# Shaping a minibinder against a PTS EIIA domain

The target is a PTS EIIA type-2 domain-containing protein from Spirochaetota: MGTLARMVRQECVLLDVDVSAKAEILSCLIQSLYDAGYLSDTELLRRDIMAREAQASTNIGYGCAVPHAHSAALDKSLLAIARLAHPLEADTPDGQPVNLVFLLAGPRDSAGLHLKLLSKLVRLLHDADLRQALLSAADSQAICHLLLEKDT

The starting design is a 64-residue minibinder: EFFPLFNFPIKNPKLQRIFRRAYRILGVTLEELKREEKEDVEEIRQELYEELAKLYEDMVEEAR

Structure prediction before any mutation:
Amino acid sequence: MGTLARMVRQECVLLDVDVSAKAEILSCLIQSLYDAGYLSDTELLRRDIMAREAQASTNIGYGCAVPHAHSAALDKSLLAIARLAHPLEADTPDGQPVNLVFLLAGPRDSAGLHLKLLSKLVRLLHDADLRQALLSAADSQAICHLLLEKDT
Amino acid sequence: EFFPLFNFPIKNPKLQRIFRRAYRILGVTLEELKREEKEDVEEIRQELYEELAKLYEDMVEEAR
């Protein structure tokens, strides 16, 4: 089992998210982490993500965005995922709208692990077969299985 | 820049923009780690360089 697949929590994999702005997607993901008991302070995490986003956009192309932060609101690194009900128009390097959002969040004392996880995620998302399988997955469990299979 | 990439010879402009976005995302995060000086960054830096190099090679080949 690869390191990135161990960070995903099925209860924080959201399908058919129907919102009109990236900030709303982030709120849904942050709320899912809070509701599952992984997050102590939703506003702190939101602030840390927005501060990181302001440094450089995390829209990576191919319909994907990877918002991320390290934050004192968490005591372990976690990956939360949103598949959008309809694509969100955004400033992307290839002109494609966003339909998959991967929030990677972790504590400040794991910054090296966080960076390794982020690099792995960015590389995995260049796999077109993986992206199509994620978009076609029937449920959150299937998404977790796909990440498990590809994260080696 | 931590990974000085002079001239991105990816001929397809769209693919070049995708690579530069990945490079910037990872580079910004690496600079945060260096600024905090909490870990031995050399091994992590080398691993990132290898991942970026693999991505670069894949995109150069895709652009051919």

The site combines a nonpolar helical patch around target L115 and L118, strand histidines H68 and H70, and loops around T58, P93 and D109. The binder's first helix runs across these features, while its second follows the target helix toward R123 and H126. All structures and binding outcomes here are predictions, with no experiment behind them. Swaps always name binder residues.

## The first helix and its neighbours

Problem: The K14Y, I25E variant and the starting design are predicted to bind about equally. True or false?

Solution: False; the variant fares far worse. Binder K14 originally touches target D94, and I25 rests on target T58. Afterward, no reliable binding arrangement emerges. Burying a charge at position 25 may be costly, but this step cannot separate the swaps.

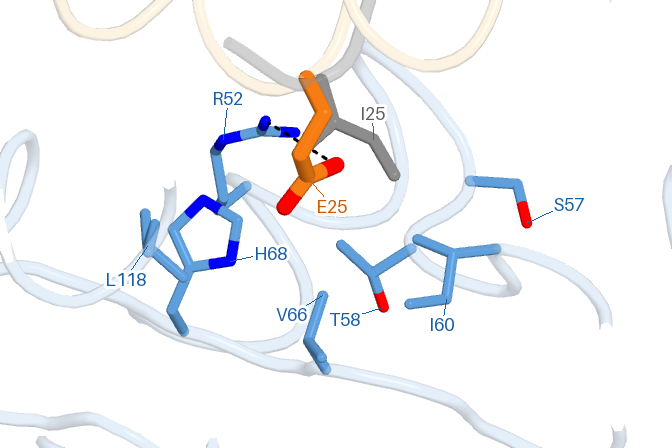
I25E near target R52, T58 and H68, with the old side chain gray, the new one orange and target residues blue. Dashes in these pictures mark polar contacts in a single prediction; the description keeps to bonds found in a majority of the models.

Problem: Would V28I make the binder better?

Solution: Probably not; it looks far worse. Isoleucine meets target R52 and Q55, as valine does. Binder E32 loses its hydrogen bond to target Q55, while binder E62 gains one to target Y62. That trade hardly explains so large a decline.

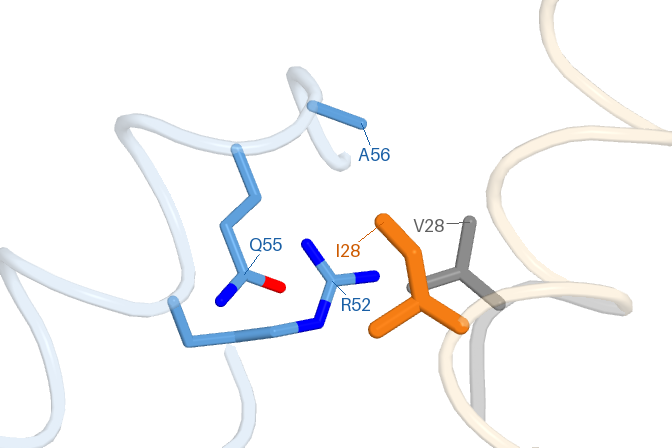
V28I beside target R52, Q55 and A56.

Problem: Tighter or looser binding after I25W and L33M?

Solution: Looser, in the prediction. Tryptophan meets target V66 and H68 instead of T58, and methionine adds target L115 to the A111 contact. The binder shifts, and its K14 and R17 release the target's P93–D94 loop. The bulky ring may force that movement, though neither swap is tested alone.

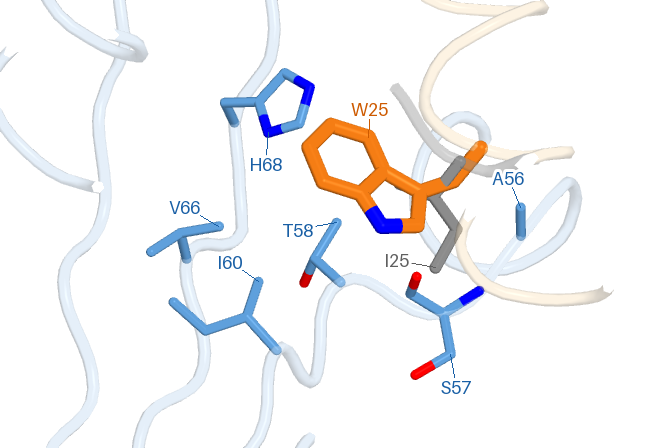
I25W near target T58, V66 and H68, with the old binder overlaid on the new pose.

Problem: Suppose we drop E36I from the panel. Would we miss a better binder?

Solution: No; predicted binding declines sharply. Binder E36 forms a salt bridge with target R108, which isoleucine cannot supply, and the variant has no dependable placement. This polar edge seems to need a polar partner.

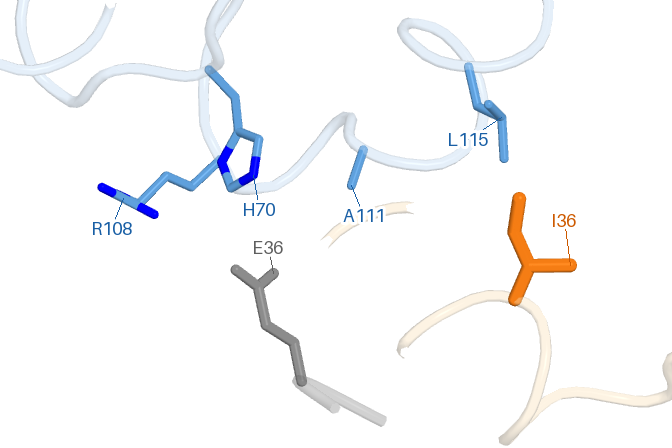
E36I overlaid on the earlier pose, near target R108 and A111.

Problem: The I25E, E51Q variant is expected to bind about as well as the running best. True or false?

Solution: False; it comes out far worse. The swaps put a charge where binder I25 meets target T58 and neutralize a salt-bridge partner of target R123. The complex becomes uncertain. I25E is now shared by two poor variants, which makes it a suspect without isolating it.

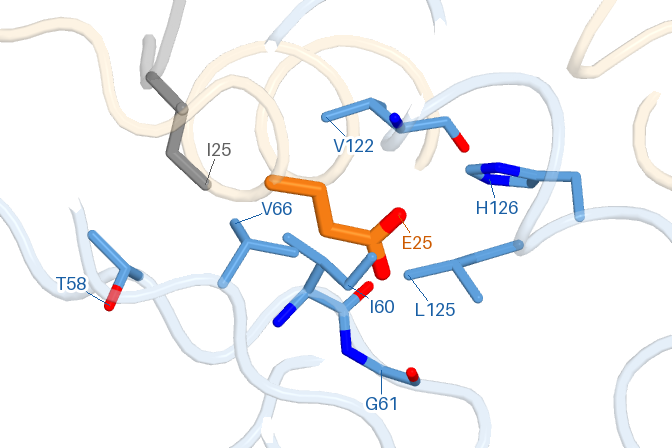
I25E overlaid on the earlier pose, with target T58, I60 and V66.

## The helical patch around target L118

Problem: Would L26E improve the binder?

Solution: Probably not; it looks much worse. Binder L26 lies against target L118 and S119, and with glutamate no convincing complex forms. A carboxylate here probably gives up water without adequate compensation.

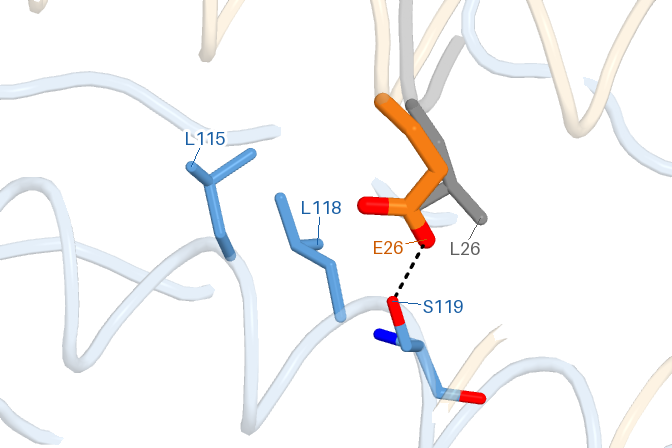
L26E beside target L115, L118 and S119.

Problem: Tighter or looser after L26S?

Solution: Far looser, as modelled. Serine is uncharged, yet it too leaves the binder's placement unresolved. Taken together, the two swaps suggest that target L118 and its neighbours need nonpolar bulk against them.

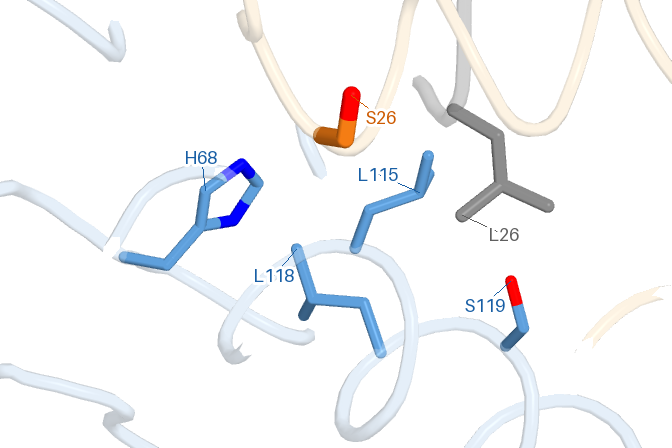
L26S near target H68, L115, L118 and S119.

## The rim of the site

Problem: Would skipping R17H mean missing a better binder?

Solution: No; computed binding falls steeply. Binder R17 leans on target P93 and hydrogen-bonds to its backbone, whereas the variant finds no trustworthy fit. Histidine may be too short to do the same job. The starting design remains the running best.

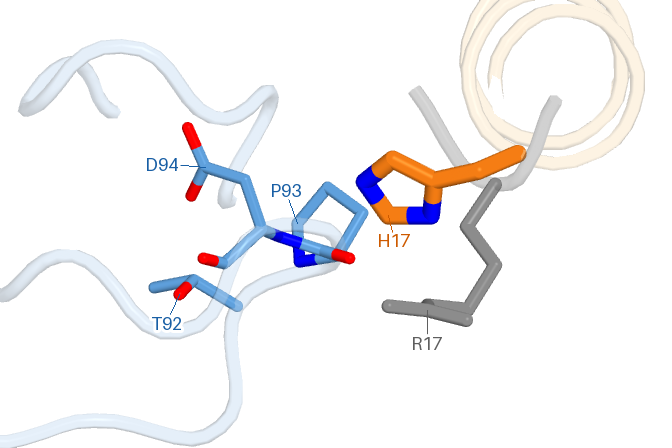
R17H overlaid on the earlier pose, beside target T92, P93 and D94.

Problem: R24N with M59L leaves predicted binding about the same. True or false?

Solution: False; it improves, and both swaps enter the running best. Binder position 24 gives up its contact with target A56, while leucine keeps methionine's contact with target H126. Binder E51 also settles against target R123. These small changes offer no clear explanation, and neither swap can claim the credit.

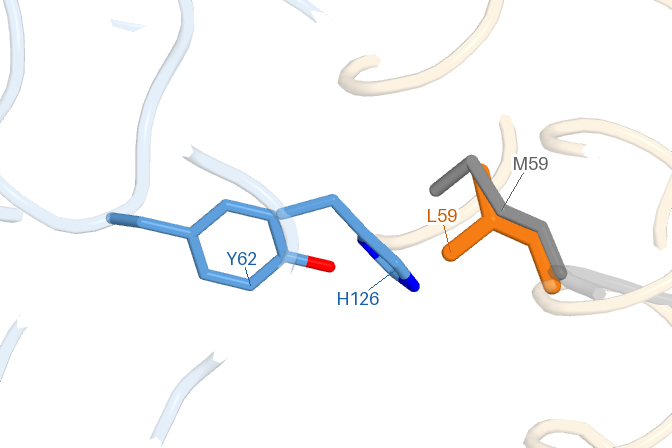
M59L beside target Y62 and H126.

## Around target A111 and H70

Problem: Would L33V make the binder better?

Solution: Probably, yes, and it is carried forward. Valine keeps the contact with target A111 and adds L115, although binder E39 loses its hydrogen bond to the backbone of target G112. A compact, branched side chain may fit this nonpolar surface more neatly.

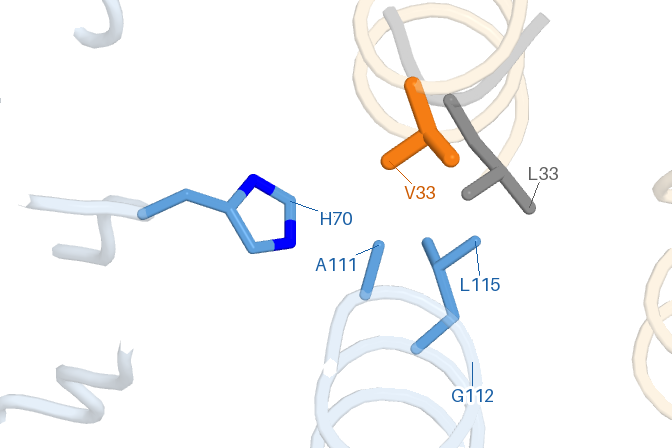
L33V near target A111, G112 and L115.

Problem: Tighter or looser binding after T29E?

Solution: Tighter, by prediction, so E29 joins the running best. Threonine hydrogen-bonds to target H68 and touches L115 and L118. Glutamate bonds to target H70 instead, keeps both leucine contacts and adds A111 and H114. Its length plausibly delivers the carboxylate to a polar partner while its carbon stem covers the nonpolar surface.

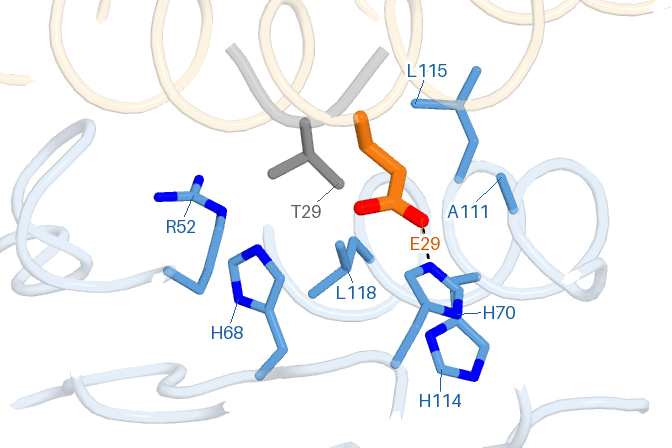
T29E among target H68, H70, H114 and L115.

## The central loops and the R123 flank

Problem: If we leave out I18V, do we miss a better binder?

Solution: No; predicted binding is about the same, and I18 stays. Both side chains touch target Y62, P93 and D94, so isoleucine's extra carbon appears to contribute little.

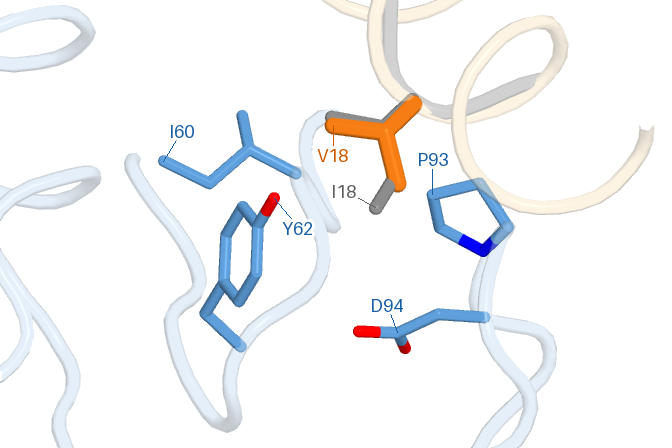
I18V beside target Y62, P93 and D94.

Problem: The E51D, K54A variant and the running best are expected to bind about equally. True or false?

Solution: True, and neither swap is kept. Aspartate preserves the salt bridge to target R123 and adds a hydrogen bond to S119. Alanine only grazes target R123, where lysine rests against it, and binder D58 loses its own bridge to that arginine. Gains and losses may cancel.

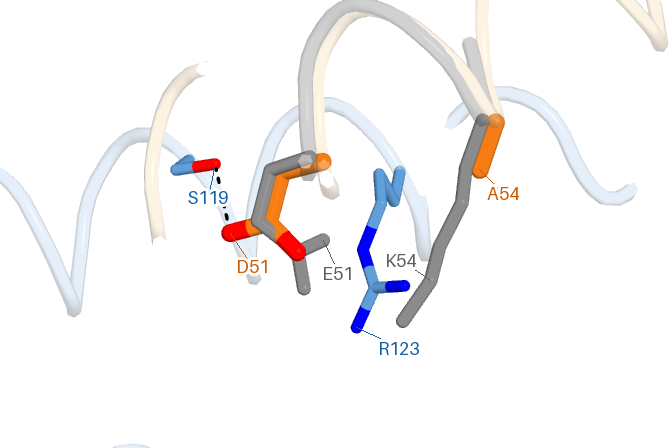
E51D and K54A beside target S119 and R123.

Problem: Would K14Q, I25M and L59M together improve the binder?

Solution: Probably, yes; all three are carried forward, restoring the original M59. Binder positions 14 and 59 still touch target D94 and H126, respectively. Where I25 meets target S57 and T58, M25 reaches across target T58, I60, V66 and H68, and its backbone hydrogen-bonds to R52. Flexible, nonpolar methionine may fill this pocket without tryptophan's bulk or glutamate's charge, but the gain belongs to the combination.

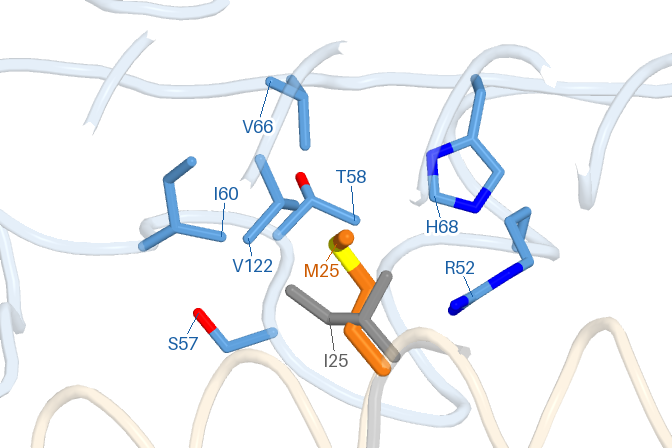
I25M among target T58, I60, V66 and H68.

## Target L115 and its surroundings

Problem: Tighter or looser after R17E, E29V and D58E?

Solution: Much looser, in the model, with no well-defined complex. Glutamate cannot donate binder R17's hydrogen bond to the target P93 backbone, and valine cannot reproduce binder E29's bond to target H70. Binder D58 only brushes target H126, so the first two swaps are likelier causes, though none is isolated.

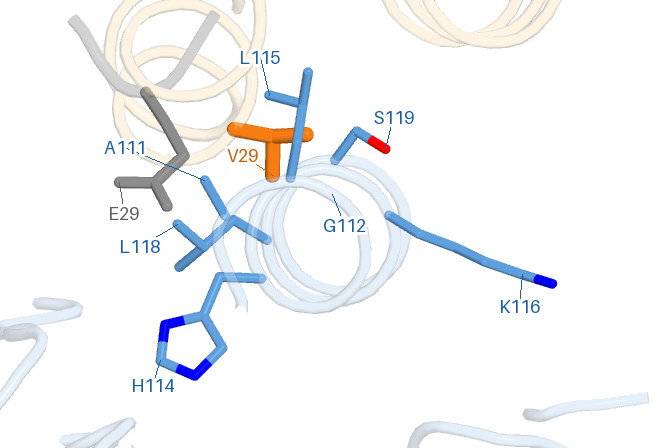
E29V overlaid on the earlier pose, near target A111, H114 and L115.

Problem: Would passing over L48I cost us a better binder?

Solution: No; predicted binding is far weaker. Isoleucine keeps leucine's contact with target L115 and adds K116 and S119, while binder K38 loses a hydrogen bond to the backbone of target D109. The contacts do not account for a drop this large. Branching close to the backbone may suit this helical position poorly.

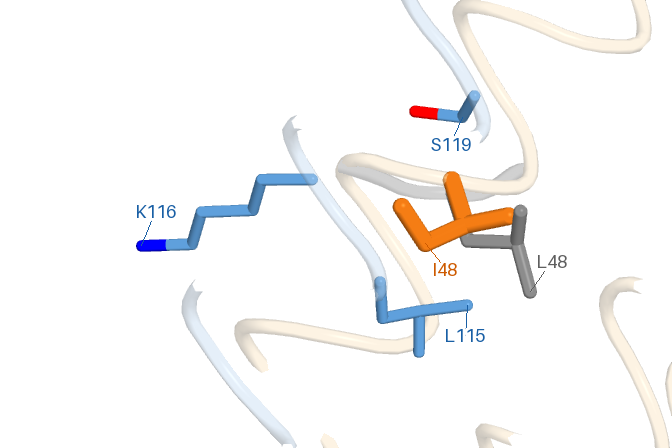
L48I beside target L115, K116 and S119.

Problem: The E29M, E32M variant roughly matches the running best in predicted binding. True or false?

Solution: False; it is far worse. M29 touches target H68, H114, L115 and L118 but lacks glutamate's hydrogen bond to H70. Binder position 32 leaves target A111 and merely skims R52 and H70, and binder E36 loses contacts with target D109 and S110. Nonpolar contact seems a poor substitute for this polar network, although either swap could be responsible.

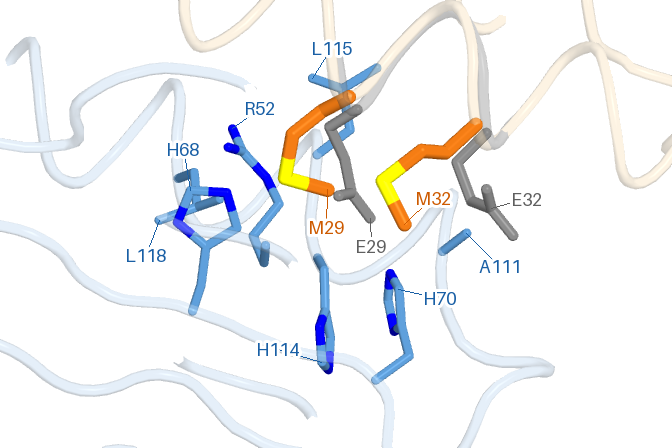
E29M and E32M near target R52, H68, H70 and A111.

## The whole interface

The overall best carries K14Q, R24N, I25M, T29E and L33V, and is predicted to bind far better than the start, with a confidently modelled interface.

Its sequence is: EFFPLFNFPIKNPQLQRIFRRAYNMLGVELEEVKREEKEDVEEIRQELYEELAKLYEDMVEEAR

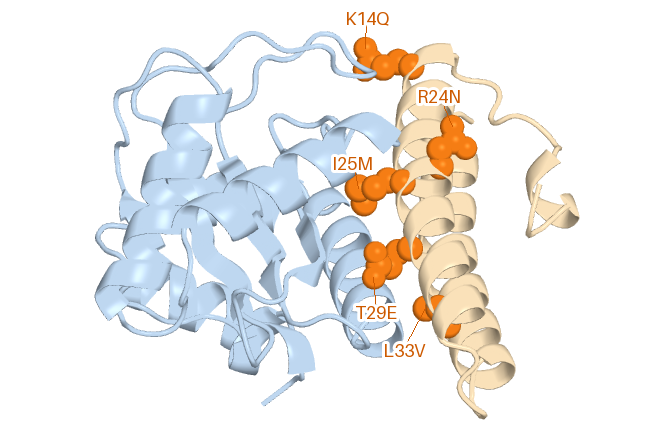
The final complex, with the target pale blue, the binder pale orange and side chains that differ from the start as orange spheres.

The predictions favor a nonpolar centre on the binder's first helix: leucine at 26 against target L118, compact valine at 33 against target A111 and L115, and probably methionine at 25 reaching target I60 and V66. Around it they favor polar side chains with specific partners: arginine at 17 for the target P93 backbone, glutamate at 29 for target H70, and glutamate at 36 for the loop around target D109.

On the second helix, they favor leucine at 48 against target L115 and accept either acidic residue at 51 opposite target R123. Binder positions 18 and 54 appear to tolerate smaller side chains.

The computed outcomes argue against glutamate or serine at 26, histidine at 17, and isoleucine at 28, 36 or 48. Combined swaps also cast doubt on charge or a large ring at 25, and on nonpolar residues at 29.